# Substitutions in a minibinder against an Imm33 domain protein

The target was an Imm33 domain-containing immunity protein from Actinomycetes.

Target sequence: MDYPICIENAGTCLVTSSVLGREARVQFMVREPSAAPGDTGWRFMSQIDTDETLQDPSAWHVVDYNLACALEPALIGIWSFEVGSDLQLVDVDGRPQIWDTPSGQEISYETSICRPRRPPESSRDSPDRCQIGSSTSSASG

Starting minibinder: QLTAAEVLVEAFRANPLVPEIGDRFIAAVRRLIAGDESAREEARRLYDEAEERAGVKLVSFEEMLEQMKEYLSQ

Co-folded model of the target and the binder:
């Protein structure tokens, strides 16, 4: 599959079938610890993915991050966000916005509110979803 | 399928980290493609600033410019 290369040595990510097949737009972006060499840890899902889809390993596809950017250009700006990032892409009146899910606030270039400085320790029984159980650390600097 | 230039244009327009830089960058590249060589330094400076603020390692300015020529010259 031909796709432009915008980011050098971007690494790979996982996308769901609905994203890869262009059935729906990326809506959820989470960054987990790397699972393999070259894996950025980024996982991208759409609004039509269900819990059943997300728990089905065959519904996930390894792709170059640049391919994910070709599917959704807004992803180019989040590549460097820290592991533990939990974001949503929200289309408001034709303007895409990126929101930090734990805080419910839009990421702003004037502030880094939605960029965690350090993920706090999390104690959970079973993190068996693609959601990162990251706690937002204090955003103060 | 989007070209790399189209991806970058949309990412600059949509990215909350660099939106004001993106519009100026696109305008400078249009001037450069139209033959105004004085826009080259401005376009390169804006590209480097956008790369730094977004925290990504983009392809070189020259490679990106080559890809954008096809998109912006039409």
């Amino acid at each position: 599959m031909d796709y432009p290369i915008c980011i050098e040595n971007a690494g790979t990510c996982l996308v769901t079938s609905s994203v890869l097949g262009r059935e729906a737009r990326v809506q959820f972006m989470v960054r987990e610890p790397s699972a393999a060499p070259g894996d950025t840890g980024w996982r991208f899902m759409s609004q039509i993915d269900t819990d059943e889809t997300l728990q089905d390993p065959s519904a996930w596809h390894v792709v170059d991050y640049n391919l994910a950017c070709a599917l959704e250009p807004a992803l180019i700006g989040i590549w460097s966000f820290e592991v533990g990032s939990d974001l949503q892409l929200v289309d408001v009146d034709g303007r895409p916005q990126i929101w930090d899910t734990p805080s419910g606030q839009e990421i702003s270039y004037e502030t880094s509110i939605c960029r965690p400085r350090r993920p706090p320790e999390s104690s959970r029984d079973s993190p068996d979803r693609c959601q990162i159980g990251s706690s937002t650390s204090s955003a103060s600097g | 399928q989007l070209t790399a230039a189209e991806v970058l244009v949309e990412a600059f327009r949509a990215n909350p980290l660099v939106p004001e830089i993106g519009d100026r960058f696109i305008a400078a590249v249009r001037r450069l493609i139209a033959g105004d060589e004085s826009a080259r330094e401005e376009a390169r400076r804006l590209y480097d600033e956008a790369e730094e603020r977004a925290g990504v390692k983009l392809v070189s300015f020259e490679e990106m410019l080559e890809q954008m020529k096809e998109y912006l010259s039409q």

All structures and binding outcomes here were predicted by computation, and none was measured.

## 1. L2V/A54V

L2V/A54V left predicted binding essentially unchanged, so the starting sequence remained the working design. Near the binder's N-terminus, the shorter V2 lost leucine's contact with target P73. In helix 3, V54 lay against target G77, whereas alanine had made a backbone hydrogen bond to target S80. These exchanges may have balanced out.

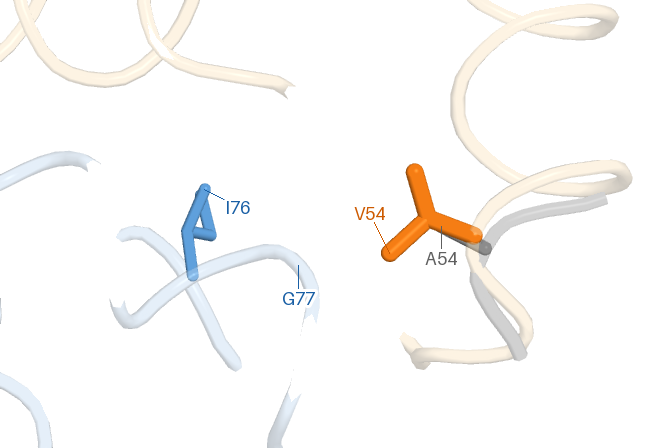
Close-up of A54V near target I76 and G77, with the old side chain gray, the new one orange and target residues blue. Dashes in these pictures mark polar contacts in a single prediction; the text goes by what most predictions agree on, which may be fewer bonds.

## 2. E10T

E10T, in helix 1, made no appreciable difference to the modelled interaction and was not kept. Threonine rested against target P73 just as glutamate had, suggesting that this contact needed no negative charge.

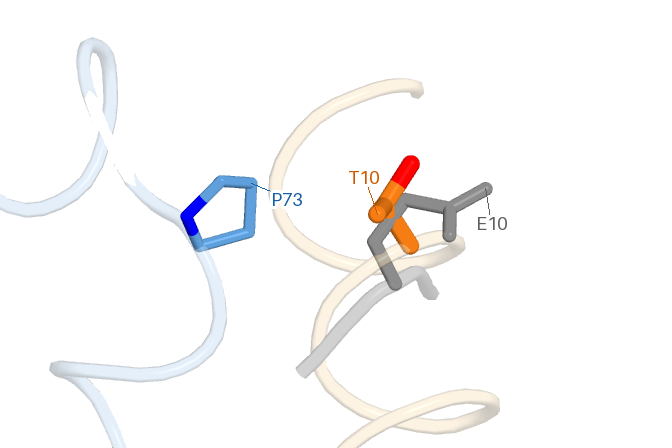
Close-up of E10T with target P73.

## 3. L2V/T3W

The N-terminal pair L2V/T3W was predicted to be neutral and was set aside. T3 had only grazed target P4, while the broad tryptophan ring reached target D2, Y3 and A70. However, binder positions 2 and 7 both lost target P73, so the new contacts may merely have replaced old ones.

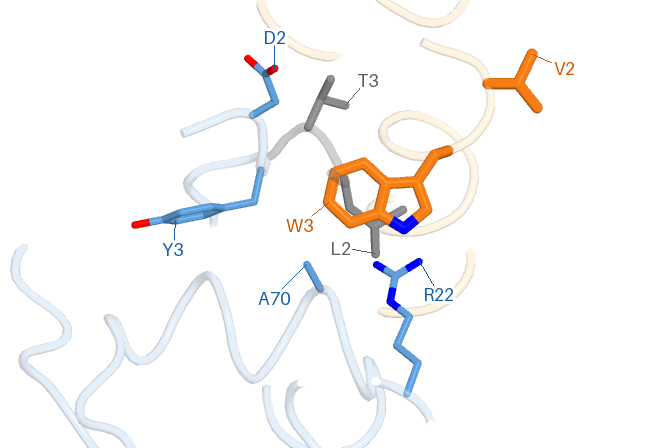
Close-up of L2V/T3W with target D2, Y3, R22 and A70, the old binder overlaid on the new pose.

## 4. A4L/L58Q

A4L/L58Q brought a large predicted loss and was dropped. In helix 1, A4 had sat against target P4, while L58, in the loop after helix 3, had lightly brushed target C6, I7 and E8. The variant could not be placed reliably on the target. Crowding at position 4 or lost hydrophobicity at 58 could have been responsible.

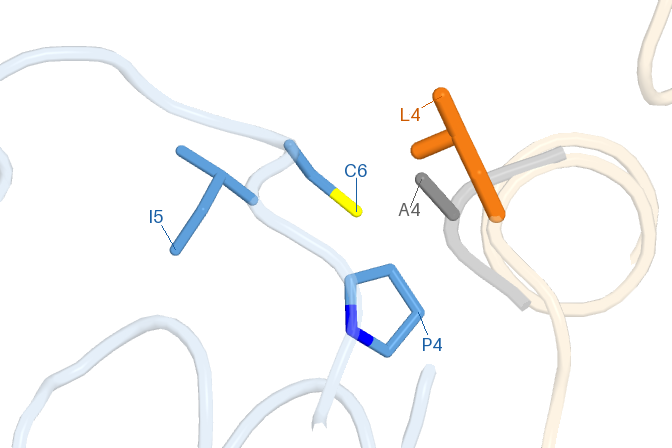
Close-up of A4L with target P4, I5 and C6.

## 5. L8I/A14M

L8I/A14M was predicted to stabilize the complex and became the working design. Both positions lay in helix 1. L8 had contacted target I76, whereas the branched I8 met target P4 and C6. A14 had reached only target P96, but M14 also spanned P73 and A74. A long, flexible, nonpolar side chain plausibly suited that patch, although neither substitution was tested alone.

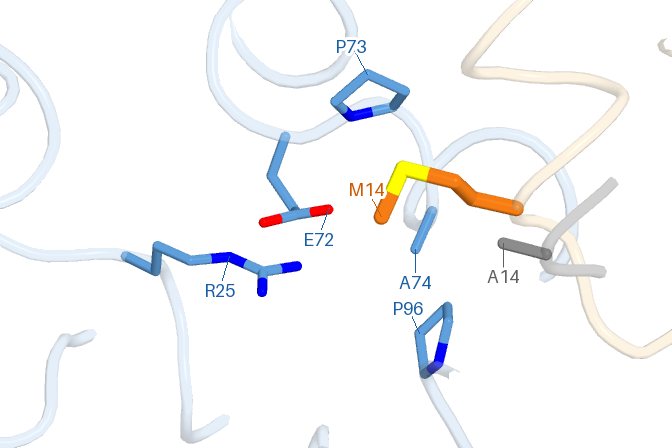
Close-up of A14M with target R25, E72, P73, A74 and P96.

## 6. P19K/K57Q

With P19K/K57Q the modelled interaction got weaker, and the variant was discarded. P19, in helix 2, had made no lasting contact, and lysine there put a positive charge near target R95. Loop residue Q57 retained the backbone hydrogen bond that K57 had made with target E8, but lacked a charge to complement that glutamate. Either electrostatic change may have contributed.

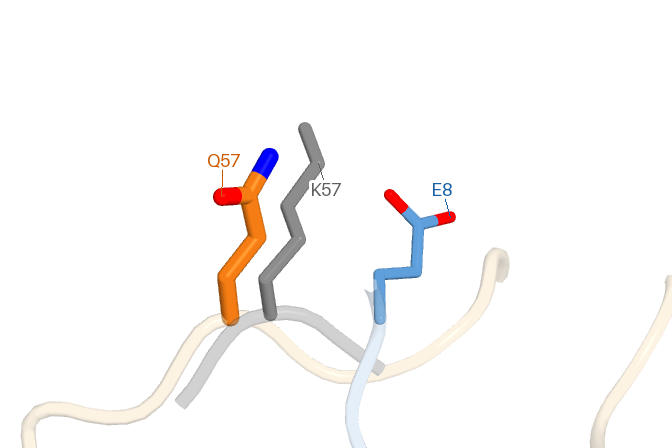
Close-up of K57Q with target E8.

## 7. Q1N

Q1N had no clear effect on predicted affinity and was not adopted. At the binder's very tip, both amides only skimmed target R22, so shortening the side chain probably changed little.

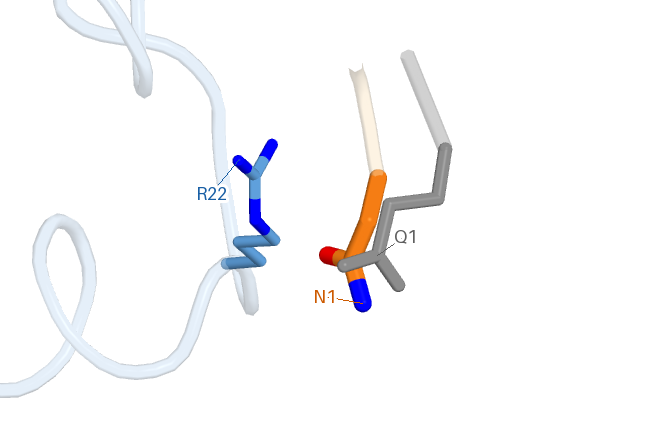
Close-up of Q1N with target R22.

## 8. P16I/A54M

P16I/A54M produced a large predicted gain and was carried forward. In the loop after helix 1, P16 had contacted target I98, and isoleucine extended this along the strand to P96 and Q97. In helix 3, A54 had been only marginally engaged with target G77 and S80. M54 lay across target I76, G77 and Y109, with backbone hydrogen bonds to S80 and Y109.

Binder L17 also gained target I78, and binder V7 gained target C69 and P73. Fuller burial of nonpolar surface was a likely explanation, but the share of each substitution remained unknown.

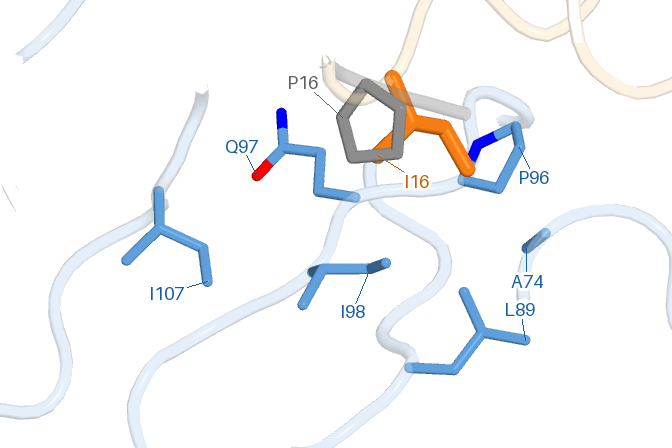
Close-up of P16I with target A74, L89, P96, Q97, I98 and I107.

## 9. P19N

Predicted binding held steady with P19N, which was not retained. In the working design, this helix 2 proline now rested on target S108, while asparagine only brushed target Y109. Binder L17 gained target F81 but lost its backbone hydrogen bond to Y109. Proline thus appeared dispensable here, at least when its replacement was uncharged.

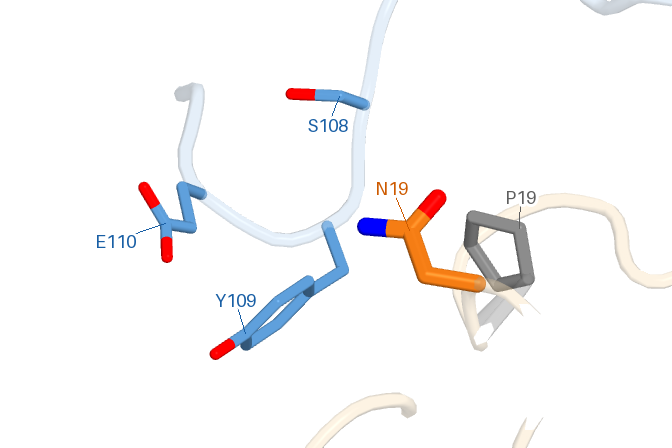
Close-up of P19N with target S108, Y109 and E110.

## 10. L2V/V7R

L2V/V7R was expected to reduce affinity and was rejected. In helix 1, V7 had nestled among target C6, C69, A70 and P73, and arginine held none of those contacts. V2 gave up only faint contacts with target P4 and A70. Because L2V had appeared in two neutral variants, the likelier cause was a long, charged side chain at a compact nonpolar site.

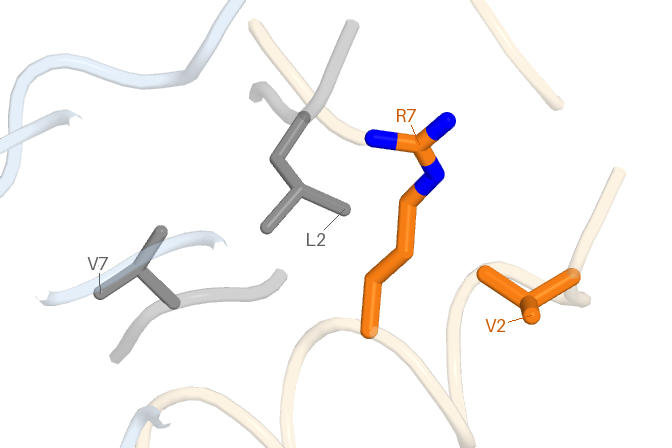
Close-up of L2V/V7R, the old binder overlaid on the new pose, with no target residue near enough to draw.

## 11. R30E

R30E, in helix 2, gave a predicted gain and joined the working design. Neither arginine nor glutamate touched the target consistently, and binder M14 lost target P73, so the contacts did not explain the result.

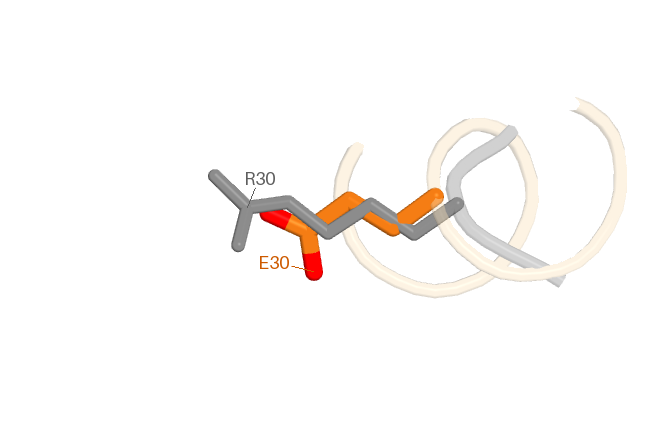
Close-up of R30E, with no target residue near enough to draw.

## 12. V7Q/L72Y

V7Q/L72Y was predicted to destabilize the complex and was not kept. Glutamine lost valine's contacts with target C6, C69, A70 and P73, and binder A4 and I8 let go of target C6. In helix 4, Y72 just reached target A70, where leucine had made no regular contact. Binder M64 gained target C6, and binder Q67 hydrogen-bonded to the backbone of target I5, but these apparently could not compensate for loosening helix 1.

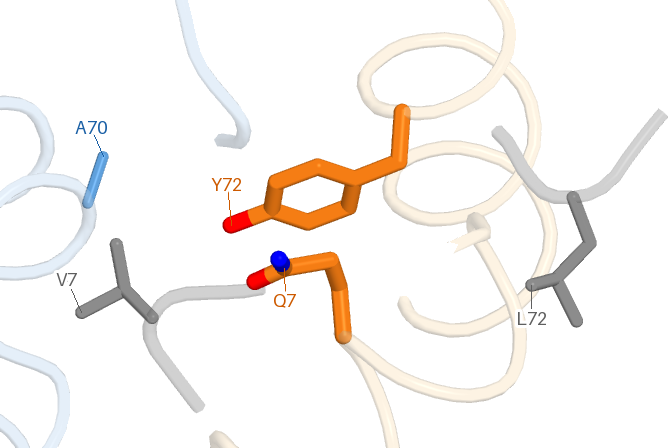
Close-up of V7Q/L72Y with target A70, the old binder overlaid on the new pose.

## 13. V7Q/R13Y

The modelled interaction became much weaker with V7Q/R13Y, which was abandoned. Q7 again left valine's site, and the binder shifted on the target. Further along helix 1, Y13 grazed target P73 and A74, whereas arginine had been unengaged. Binder A4 and I8 lost target C6, and binder E10 lost target P73, consistent with V7 having anchored the helix.

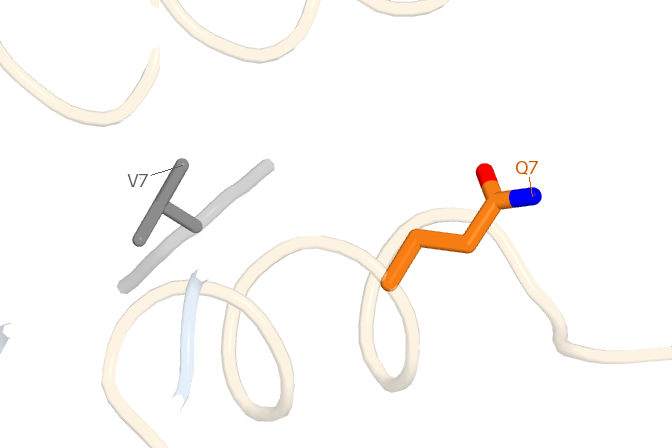
Close-up of V7Q, the old binder overlaid on the new pose, with no target residue near enough to draw.

## 14. V7Q/Y71F

V7Q/Y71F led to a large predicted loss, leaving the working design in place. In helix 4, Y71 had made no persistent contact, while the less polar F71 settled against target D2, Y3 and P4. Yet the binder shifted, Q7 was disengaged, and helix 1 lost its contacts with target C6 through A4 and I8. The new aromatic contacts seemed a poor replacement.

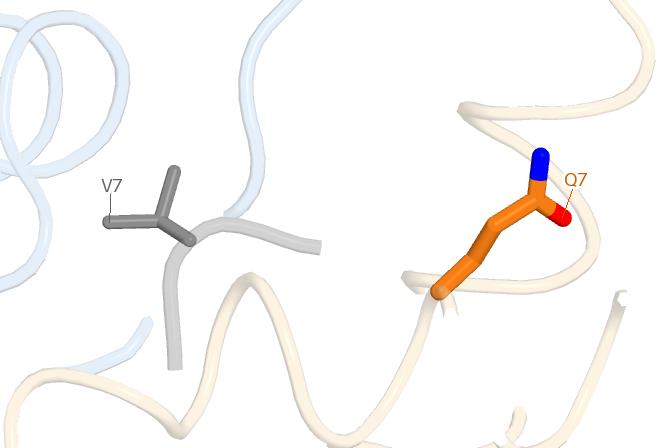
Close-up of V7Q, the old binder overlaid on the new pose, with no target residue near enough to draw.

## 15. M54N/L58V

M54N/L58V was expected to reduce affinity sharply and was discarded. No dependable binding arrangement emerged. In helix 3, short, polar asparagine replaced a methionine that had covered target G77 and Y109. Loop residue L58 had only lightly touched target C6, I7, E8 and I76, but both variants replacing it lacked a reliable pose. It may have supported the binder's own fold, although its effect was never isolated.

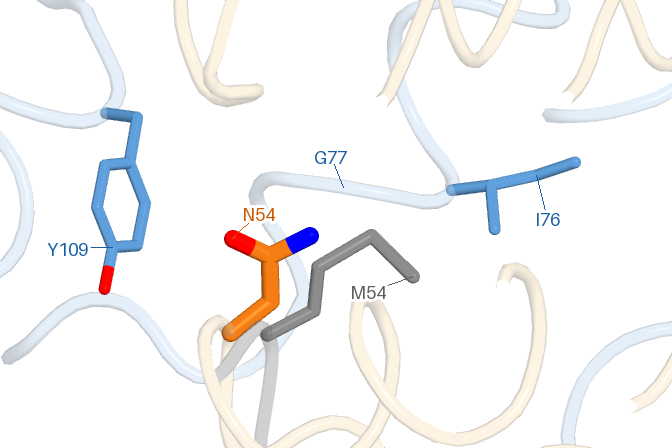
Close-up of M54N with target I76, G77 and Y109.

## 16. V7Q/E20P

V7Q/E20P was predicted to destabilize the complex greatly and was not adopted. Of valine's target partners, Q7 kept only A70. Position 20, in helix 2, stayed clear of the target with either residue, but nearby binder L17 lost target I98 and I107. Proline may have disturbed the neighboring loop, compounding a poor fit at position 7.

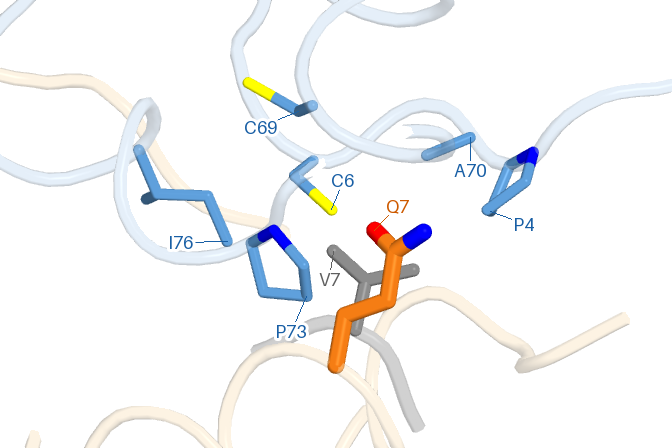
Close-up of V7Q with target P4, C6, C69, A70, P73 and I76.

## 17. L2F/A11I

A large predicted loss followed L2F/A11I, and the working design stood. Near the N-terminus, F2 remained peripheral like leucine, skimming target P4 and A70 and now R22. In helix 1, A11 had sat against target P73, whereas I11 met A74 and I76. The bulkier residue may have fitted poorly between the helices, but the contacts alone did not account for so large a loss.

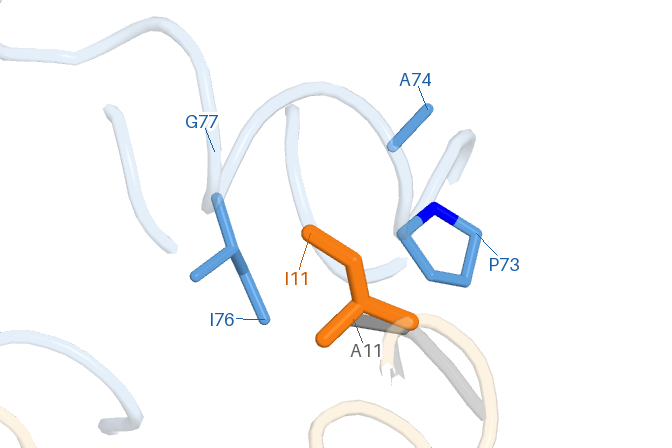
Close-up of A11I with target P73, A74, I76 and G77.

## The resulting design

The best design was the one reached in variant 11, carrying L8I/A14M/P16I/R30E/A54M. Its interface was modelled with confidence, and it was expected to bind much more strongly than the starting minibinder.

Final sequence: QLTAAEVIVEAFRMNILVPEIGDRFIAAVERLIAGDESAREEARRLYDEAEERMGVKLVSFEEMLEQMKEYLSQ

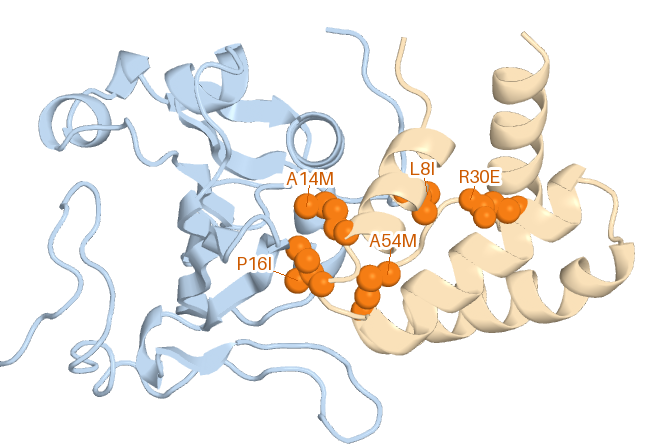
The whole final complex, with the target pale blue, the binder pale orange and the substituted side chains as orange spheres.

## What the predictions favor

The predictions favor a largely nonpolar face on binder helix 1. Compact V7 fits among target C6, C69, A70 and P73, with binder A4 and I8 beside target C6. Small A11 meets target P73, and the longer M14 reaches target A74 and P96.

Hydrophobic side chains are also favored at binder I16, along target P96 to I98; at L17, against target I78, I98, I107 and Y109; at M54, over target G77 and Y109; and at V56, against target I7 and W79. Backbone hydrogen bonds complete the interface, linking binder L17, M54, K57 and V59 to target Y109, S80, E8 and C6, respectively. Glutamate is preferred to arginine at binder position 30, for reasons the contacts leave open.

The clearest thing to avoid is a long polar or charged residue at binder position 7, since every such variant was predicted to bind more weakly. Paired substitutions also suggest caution with extra bulk at 4 or 11, lysine at 19, proline at 20, asparagine at 54, and replacement of K57 or L58. The changes tried at positions 1, 3 and 10 offered no predicted advantage.